Q: Which surface of the target, a MerR family transcriptional regulator from Actinomycetes, does this 93-residue minibinder cover?

Target: MRIGELATRTGVPARMLRYYEEQGLITPRRLANGYREYDERLVLRVRKIRGLLDSGIPTRIIGDMLPCLDGTQATIVADPDPELRALLVEQREKMTERISFLEQNRDALTRYIEAMDAAQGHR

Starting binder: GSLPERMIQALDKGLVKLEDQISPVRAELIEAGNEPALAIADRLFETVYELMDEVNAVRANPDAPDAEAKLRAIKARLEQTEKDFEELVKALQ

A: Its first two helices cover a patch of helices, strands and loops rich in arginine, with two exposed tyrosines. All structures and outcomes here are computed, not measured.

Q: The first trial mutates the binder with S23A/M52Q. What happens?

A: Originally, S23 hydrogen-bonds to target R18 and E22, and M52 lies against target Y35. Computed binding goes up, making this the parent sequence. A23 only grazes its neighbours, while Q52 keeps the tyrosine contact and hydrogen-bonds to target R2. Binder N56 also meets target Y35, though binder E19 loses its salt bridge to target R18. The new contacts may help, but neither mutation can be credited alone.

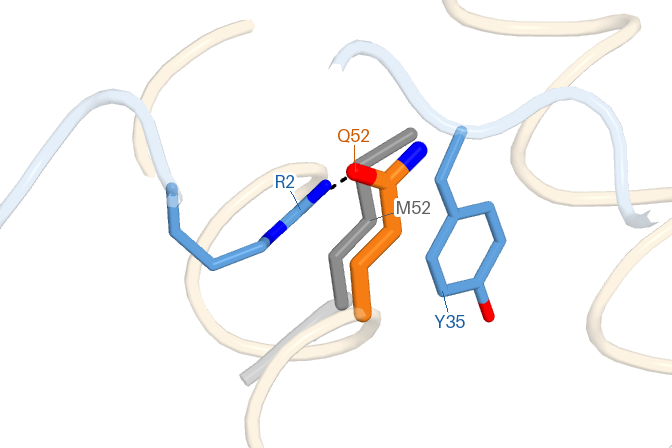
M52Q beside target R2 and Y35, with the old side chain gray, the new one orange and target residues blue. Only one of the repeated predictions is pictured each time, with dashes for its possible hydrogen bonds; the text goes by what most predictions agree on, which may be fewer bonds.

Q: What about Y49E/N56F?

A: Y49 touches target I3 and R18, hydrogen-bonding to the latter, and N56 rests on target Y35. This pair sends computed binding far down. E49 forms a salt bridge with target R18, but F56 finds no lasting partner. A charge pair may be a poor substitute for the large aromatic ring, or phenylalanine may fit badly.

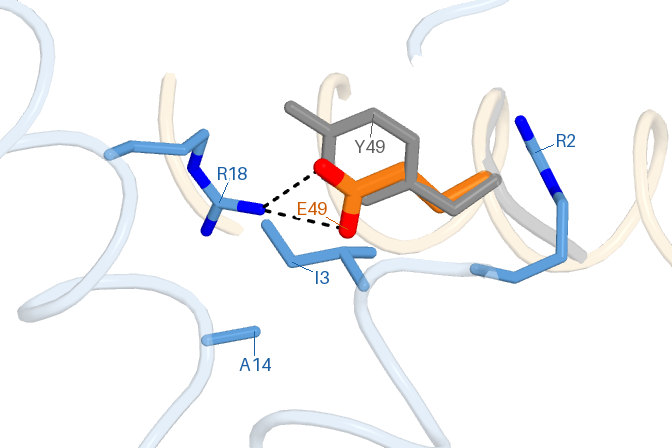
Y49E with target R2, I3, A14 and R18.

Q: How does R26E/K83R fare?

A: R26 bonds to the backbone of target R15 and pairs with target E22, while K83, on the third helix, has no stable target contact. Computed binding goes up sharply, and both mutations join the parent sequence. E26 lies along target R15 and forms a salt bridge with target R18, and binder A27 settles against target Y19 and E22. Since R83 stays off the interface, the likeliest explanation is the removal of a positive charge beside two target arginines, though the trial does not isolate it.

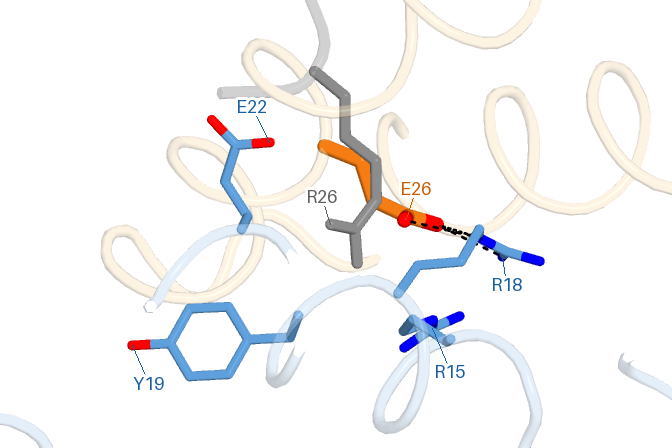
R26E among target R15, R18, Y19 and E22.

Q: And A27I/F45L?

A: A27 sits against target Y19 and E22, and F45, on the second helix, against target R18. Computed binding goes down. Both replacements keep those partners, but binder I30 loses target R15 and Y19, and binder E31 loses its hydrogen bond to that tyrosine. The branched isoleucine may push this end of the first helix away, although losing the phenylalanine ring could also matter.

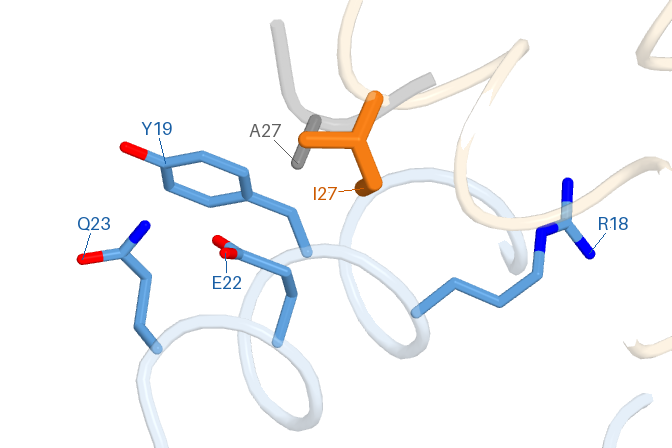
A27I with target R18, Y19, E22 and Q23.

Q: What does L38V/N56A do?

A: L38 contacts target R15, and N56 contacts target Y35. Computed binding holds steady, so the parent sequence stays. V38 hardly reaches the arginine, A56 loses the tyrosine, and binder E35 and D42 lose their salt bridges to target R15. These contacts appear to be dispensable.

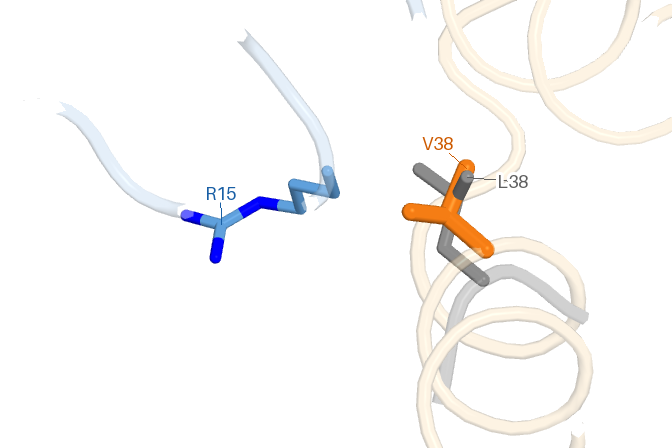
L38V beside target R15.

Q: What comes of A23N/A39Q?

A: Both alanines are marginal, with A23 brushing target E22 and A39 target R15. There is no real change in computed binding. The longer polar side chains also just skim the surface, which probably explains why they add nothing.

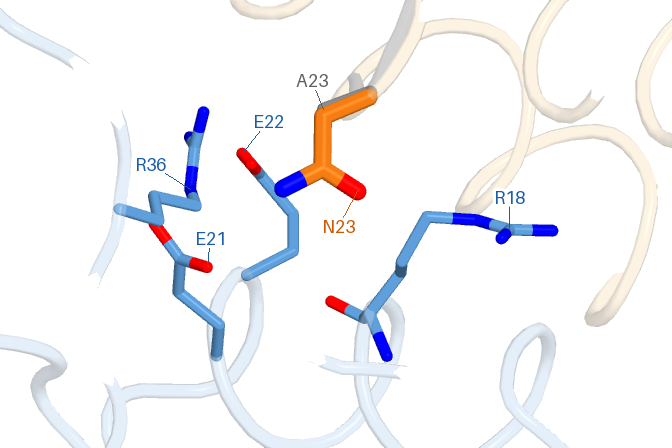
A23N near target R18, E21, E22 and R36.

Q: And E35D/R59F, on the second helix?

A: E35 forms a salt bridge with target R15, while R59 grazes target N33 and Y35. Computed binding stays level. Neither replacement keeps hold of the target, though binder N56 gains a hydrogen bond to target N33. Either that compensates or the lost bridge is worth little.

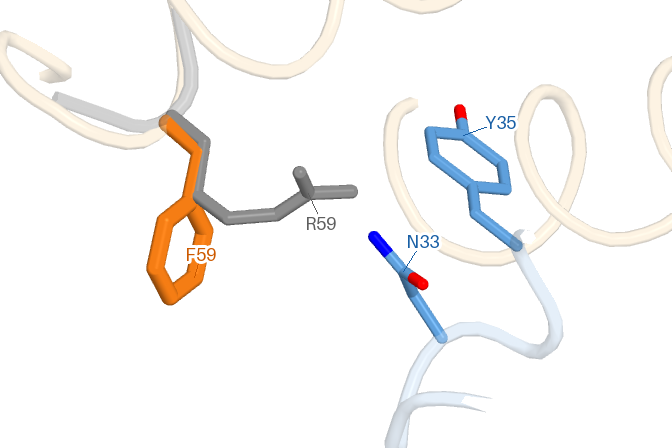
R59F with target N33 and Y35.

Q: What is predicted for E19D/L38P?

A: E19 lies against target R36 in a salt bridge, and L38 leans on target R15. Here computed binding goes down. The shorter D19 keeps the bridge without the packing, and P38 loses contact. Proline lacks the backbone hydrogen that helices use, so it may disturb the second helix, and the looser fit at target R36 may add to the cost.

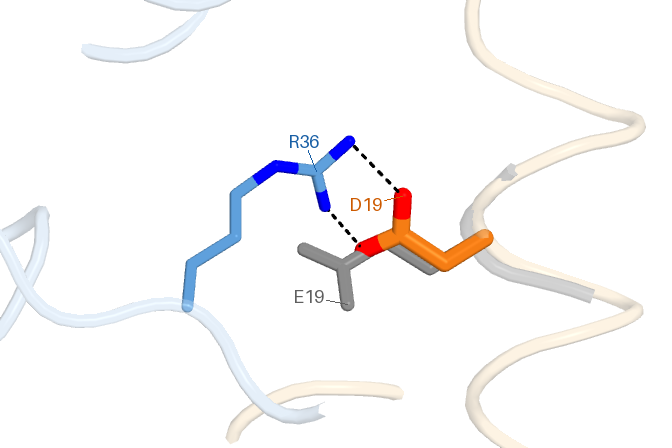
E19D beside target R36.

Q: How about V16Q/D53Y?

A: V16 covers target G34 and Y35, and D53 pairs with target R2. Computed binding goes down with this pair. Q16 retains only the glycine contact, Y53 has no stable partner, and binder Q52 loses its hydrogen bond to target R2. Both the lost nonpolar cover on the tyrosine and the lost salt bridge are plausible causes.

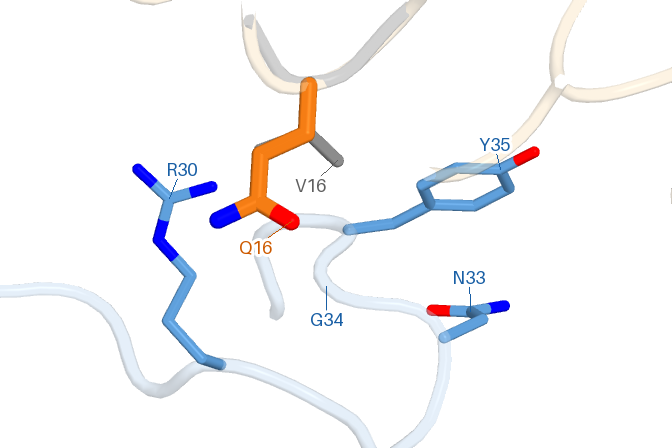
V16Q with target R30, N33, G34 and Y35.

Q: What happens with E28K/Q52M?

A: E28 has no lasting target contact, while Q52 hydrogen-bonds to target R2 and touches target Y35. Computed binding is essentially unchanged. K28 stays unengaged, and the restored methionine keeps only the tyrosine contact. The glutamine's hydrogen bond therefore seems unnecessary in this parent sequence.

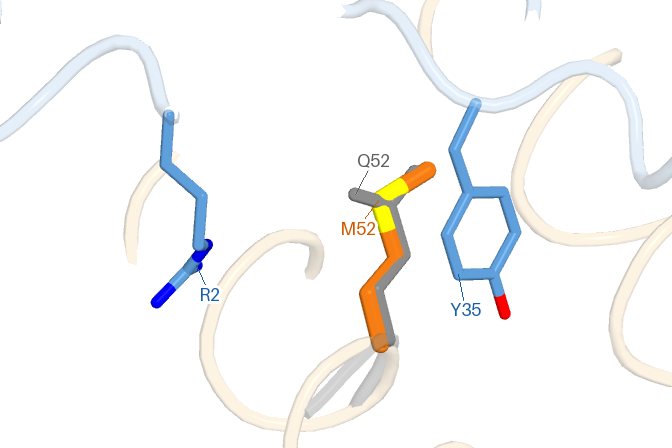
Q52M beside target R2 and Y35.

Q: And with A23Y/Q52E?

A: A23 only brushes target E22, and Q52 spans target R2 and Y35. The trial leaves computed binding about where it is. Y23 reaches target R18, E21 and R36, hydrogen-bonding to the last two, and E52 forms a salt bridge with target R2. The cost of stripping water from these polar groups may cancel the new bonds.

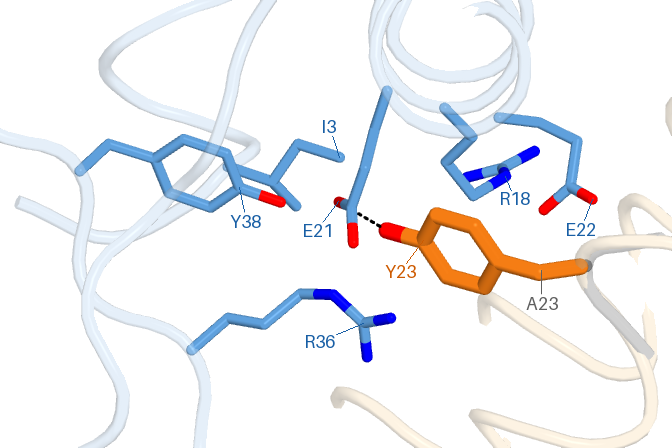
A23Y among target I3, R18, E21, E22, R36 and Y38.

Q: What does A23R/V58I give?

A: A23 has just its light touch on target E22, and V58 has no regular target contact. Again, computed binding holds level. R23 pairs with target E21 and hydrogen-bonds to target Y38, but it also sits close to target R36, where repulsion may offset those gains. I58 remains off the interface.

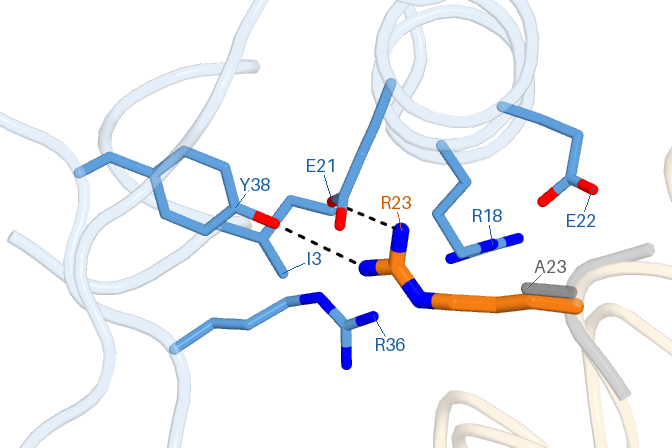
A23R among target I3, R18, E21, E22, R36 and Y38.

Q: What about A23S/A39E?

A: A23 and A39 lie at the fringes of target E22 and R15, respectively. Computed binding shows no clear shift. S23 skims target E22 and R36, and E39 scarcely reaches target R15 despite its opposite charge. The return to serine seems harmless here, as does the earlier return to M52, so the source of the first trial's gain remains unclear.

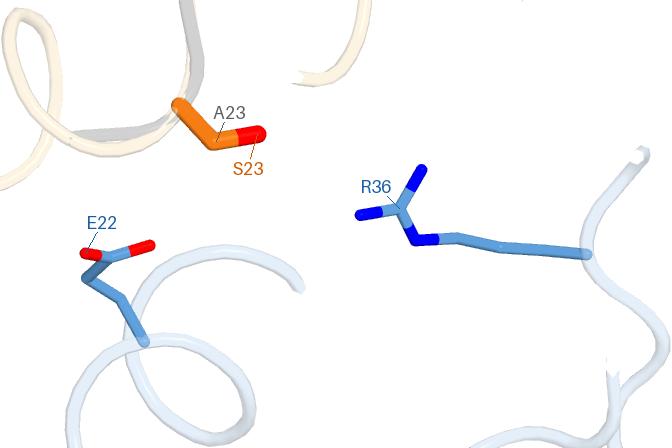
A23S near target E22 and R36.

Q: How does V16F/V55E turn out?

A: V16 fits against target G34 and Y35, and V55 grazes that same tyrosine. Computed binding goes down. F16 keeps both partners and E55 hydrogen-bonds to target Y35, which gains packing from binder L15 but loses it from binder D12. The larger side chains may upset a close fit around the ring.

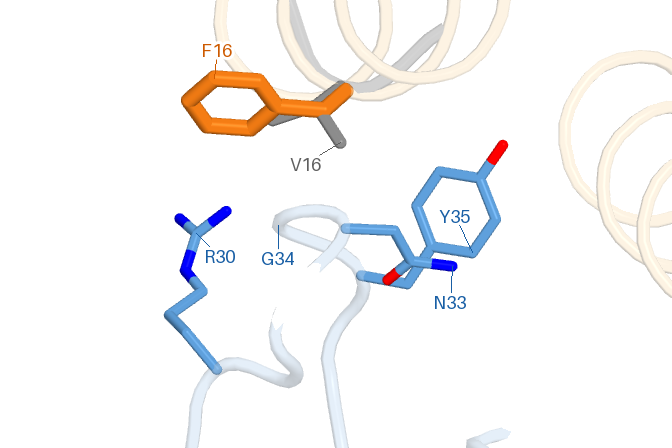
V16F with target R30, N33, G34 and Y35.

Q: And D12L/E35Q?

A: D12 touches target N33 and Y35 and hydrogen-bonds to the tyrosine, while E35 pairs with target R15. With these mutations, computed binding goes down. L12 keeps the packing but cannot make the hydrogen bond, and Q35 hardly meets the arginine. Because earlier trials lose the E35 bridge without harm, the missing D12 bond is the likelier cause.

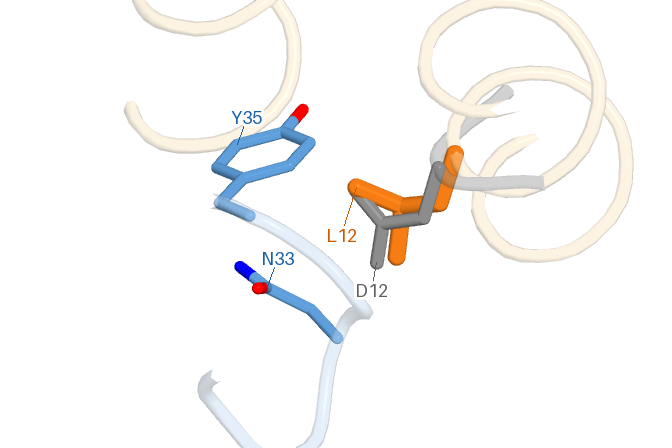
D12L beside target N33 and Y35.

Q: What follows from A23H/E26Q?

A: A23 brushes target E22, while E26 lies along target R15 and pairs with target R18. Computed binding remains about the same. H23 rests against target R18, E22 and R36, and Q26 hydrogen-bonds to target R18 and the backbone of target R15. Unless the histidine masks a loss, binder position 26 does not seem to require a negative charge.

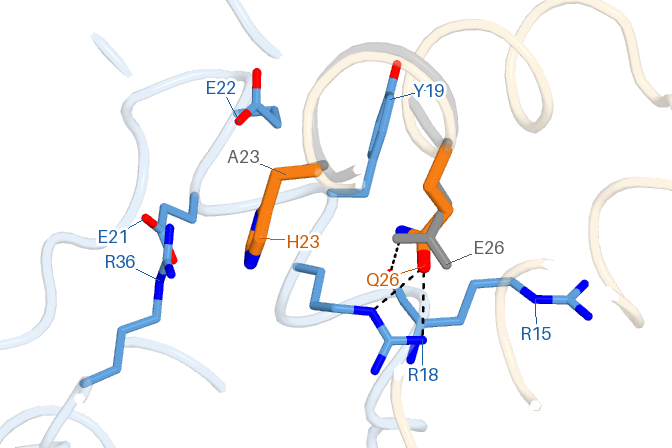
E26Q and A23H with target R15, R18, Y19, E21, E22 and R36.

Q: Which design is best overall?

A: It is the parent sequence from the third trial, carrying S23A/R26E/M52Q/K83R. Its computed binding is far above that of the starting binder, and its interface is predicted with confidence.

Final binder: GSLPERMIQALDKGLVKLEDQIAPVEAELIEAGNEPALAIADRLFETVYELQDEVNAVRANPDAPDAEAKLRAIKARLEQTERDFEELVKALQ

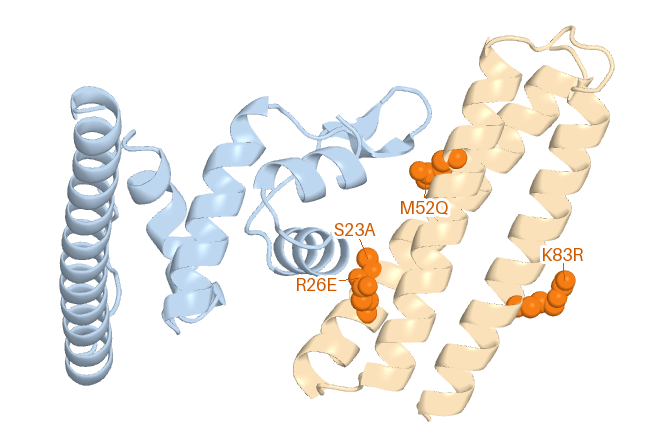
The whole final complex, with the target pale blue, the binder pale orange and side chains that differ from the start as orange spheres.

Q: What does this target want from a binder?

A: The predictions favor acidic or neutral polar groups facing its arginines, and closely fitted side chains at its tyrosines. On the binder's first helix, that means a hydrogen-bonding D12 and a compact, nonpolar V16 at target Y35, with E19 reaching target R36 and D20 bridging target R30 and R36. Binder position 26 suits glutamate, or perhaps glutamine, beside target R15 and R18. A small A27 appears to let binder I30 and E31 reach target Y19.

On the second helix, the favored design keeps aromatic F45 and Y49 and acidic D42 around target R18, and acidic D53 at target R2. Binder positions 23 and 52 tolerate several side chains, and extra contacts there do not reliably raise computed binding.

Since the mutations come in pairs, advice on single positions is an inference. With that caution, the predictions favor avoiding arginine at binder position 26, added bulk at 16 or 27, proline in the second helix, and replacements that give up the D12 hydrogen bond, the Y49 ring or the D53 salt bridge.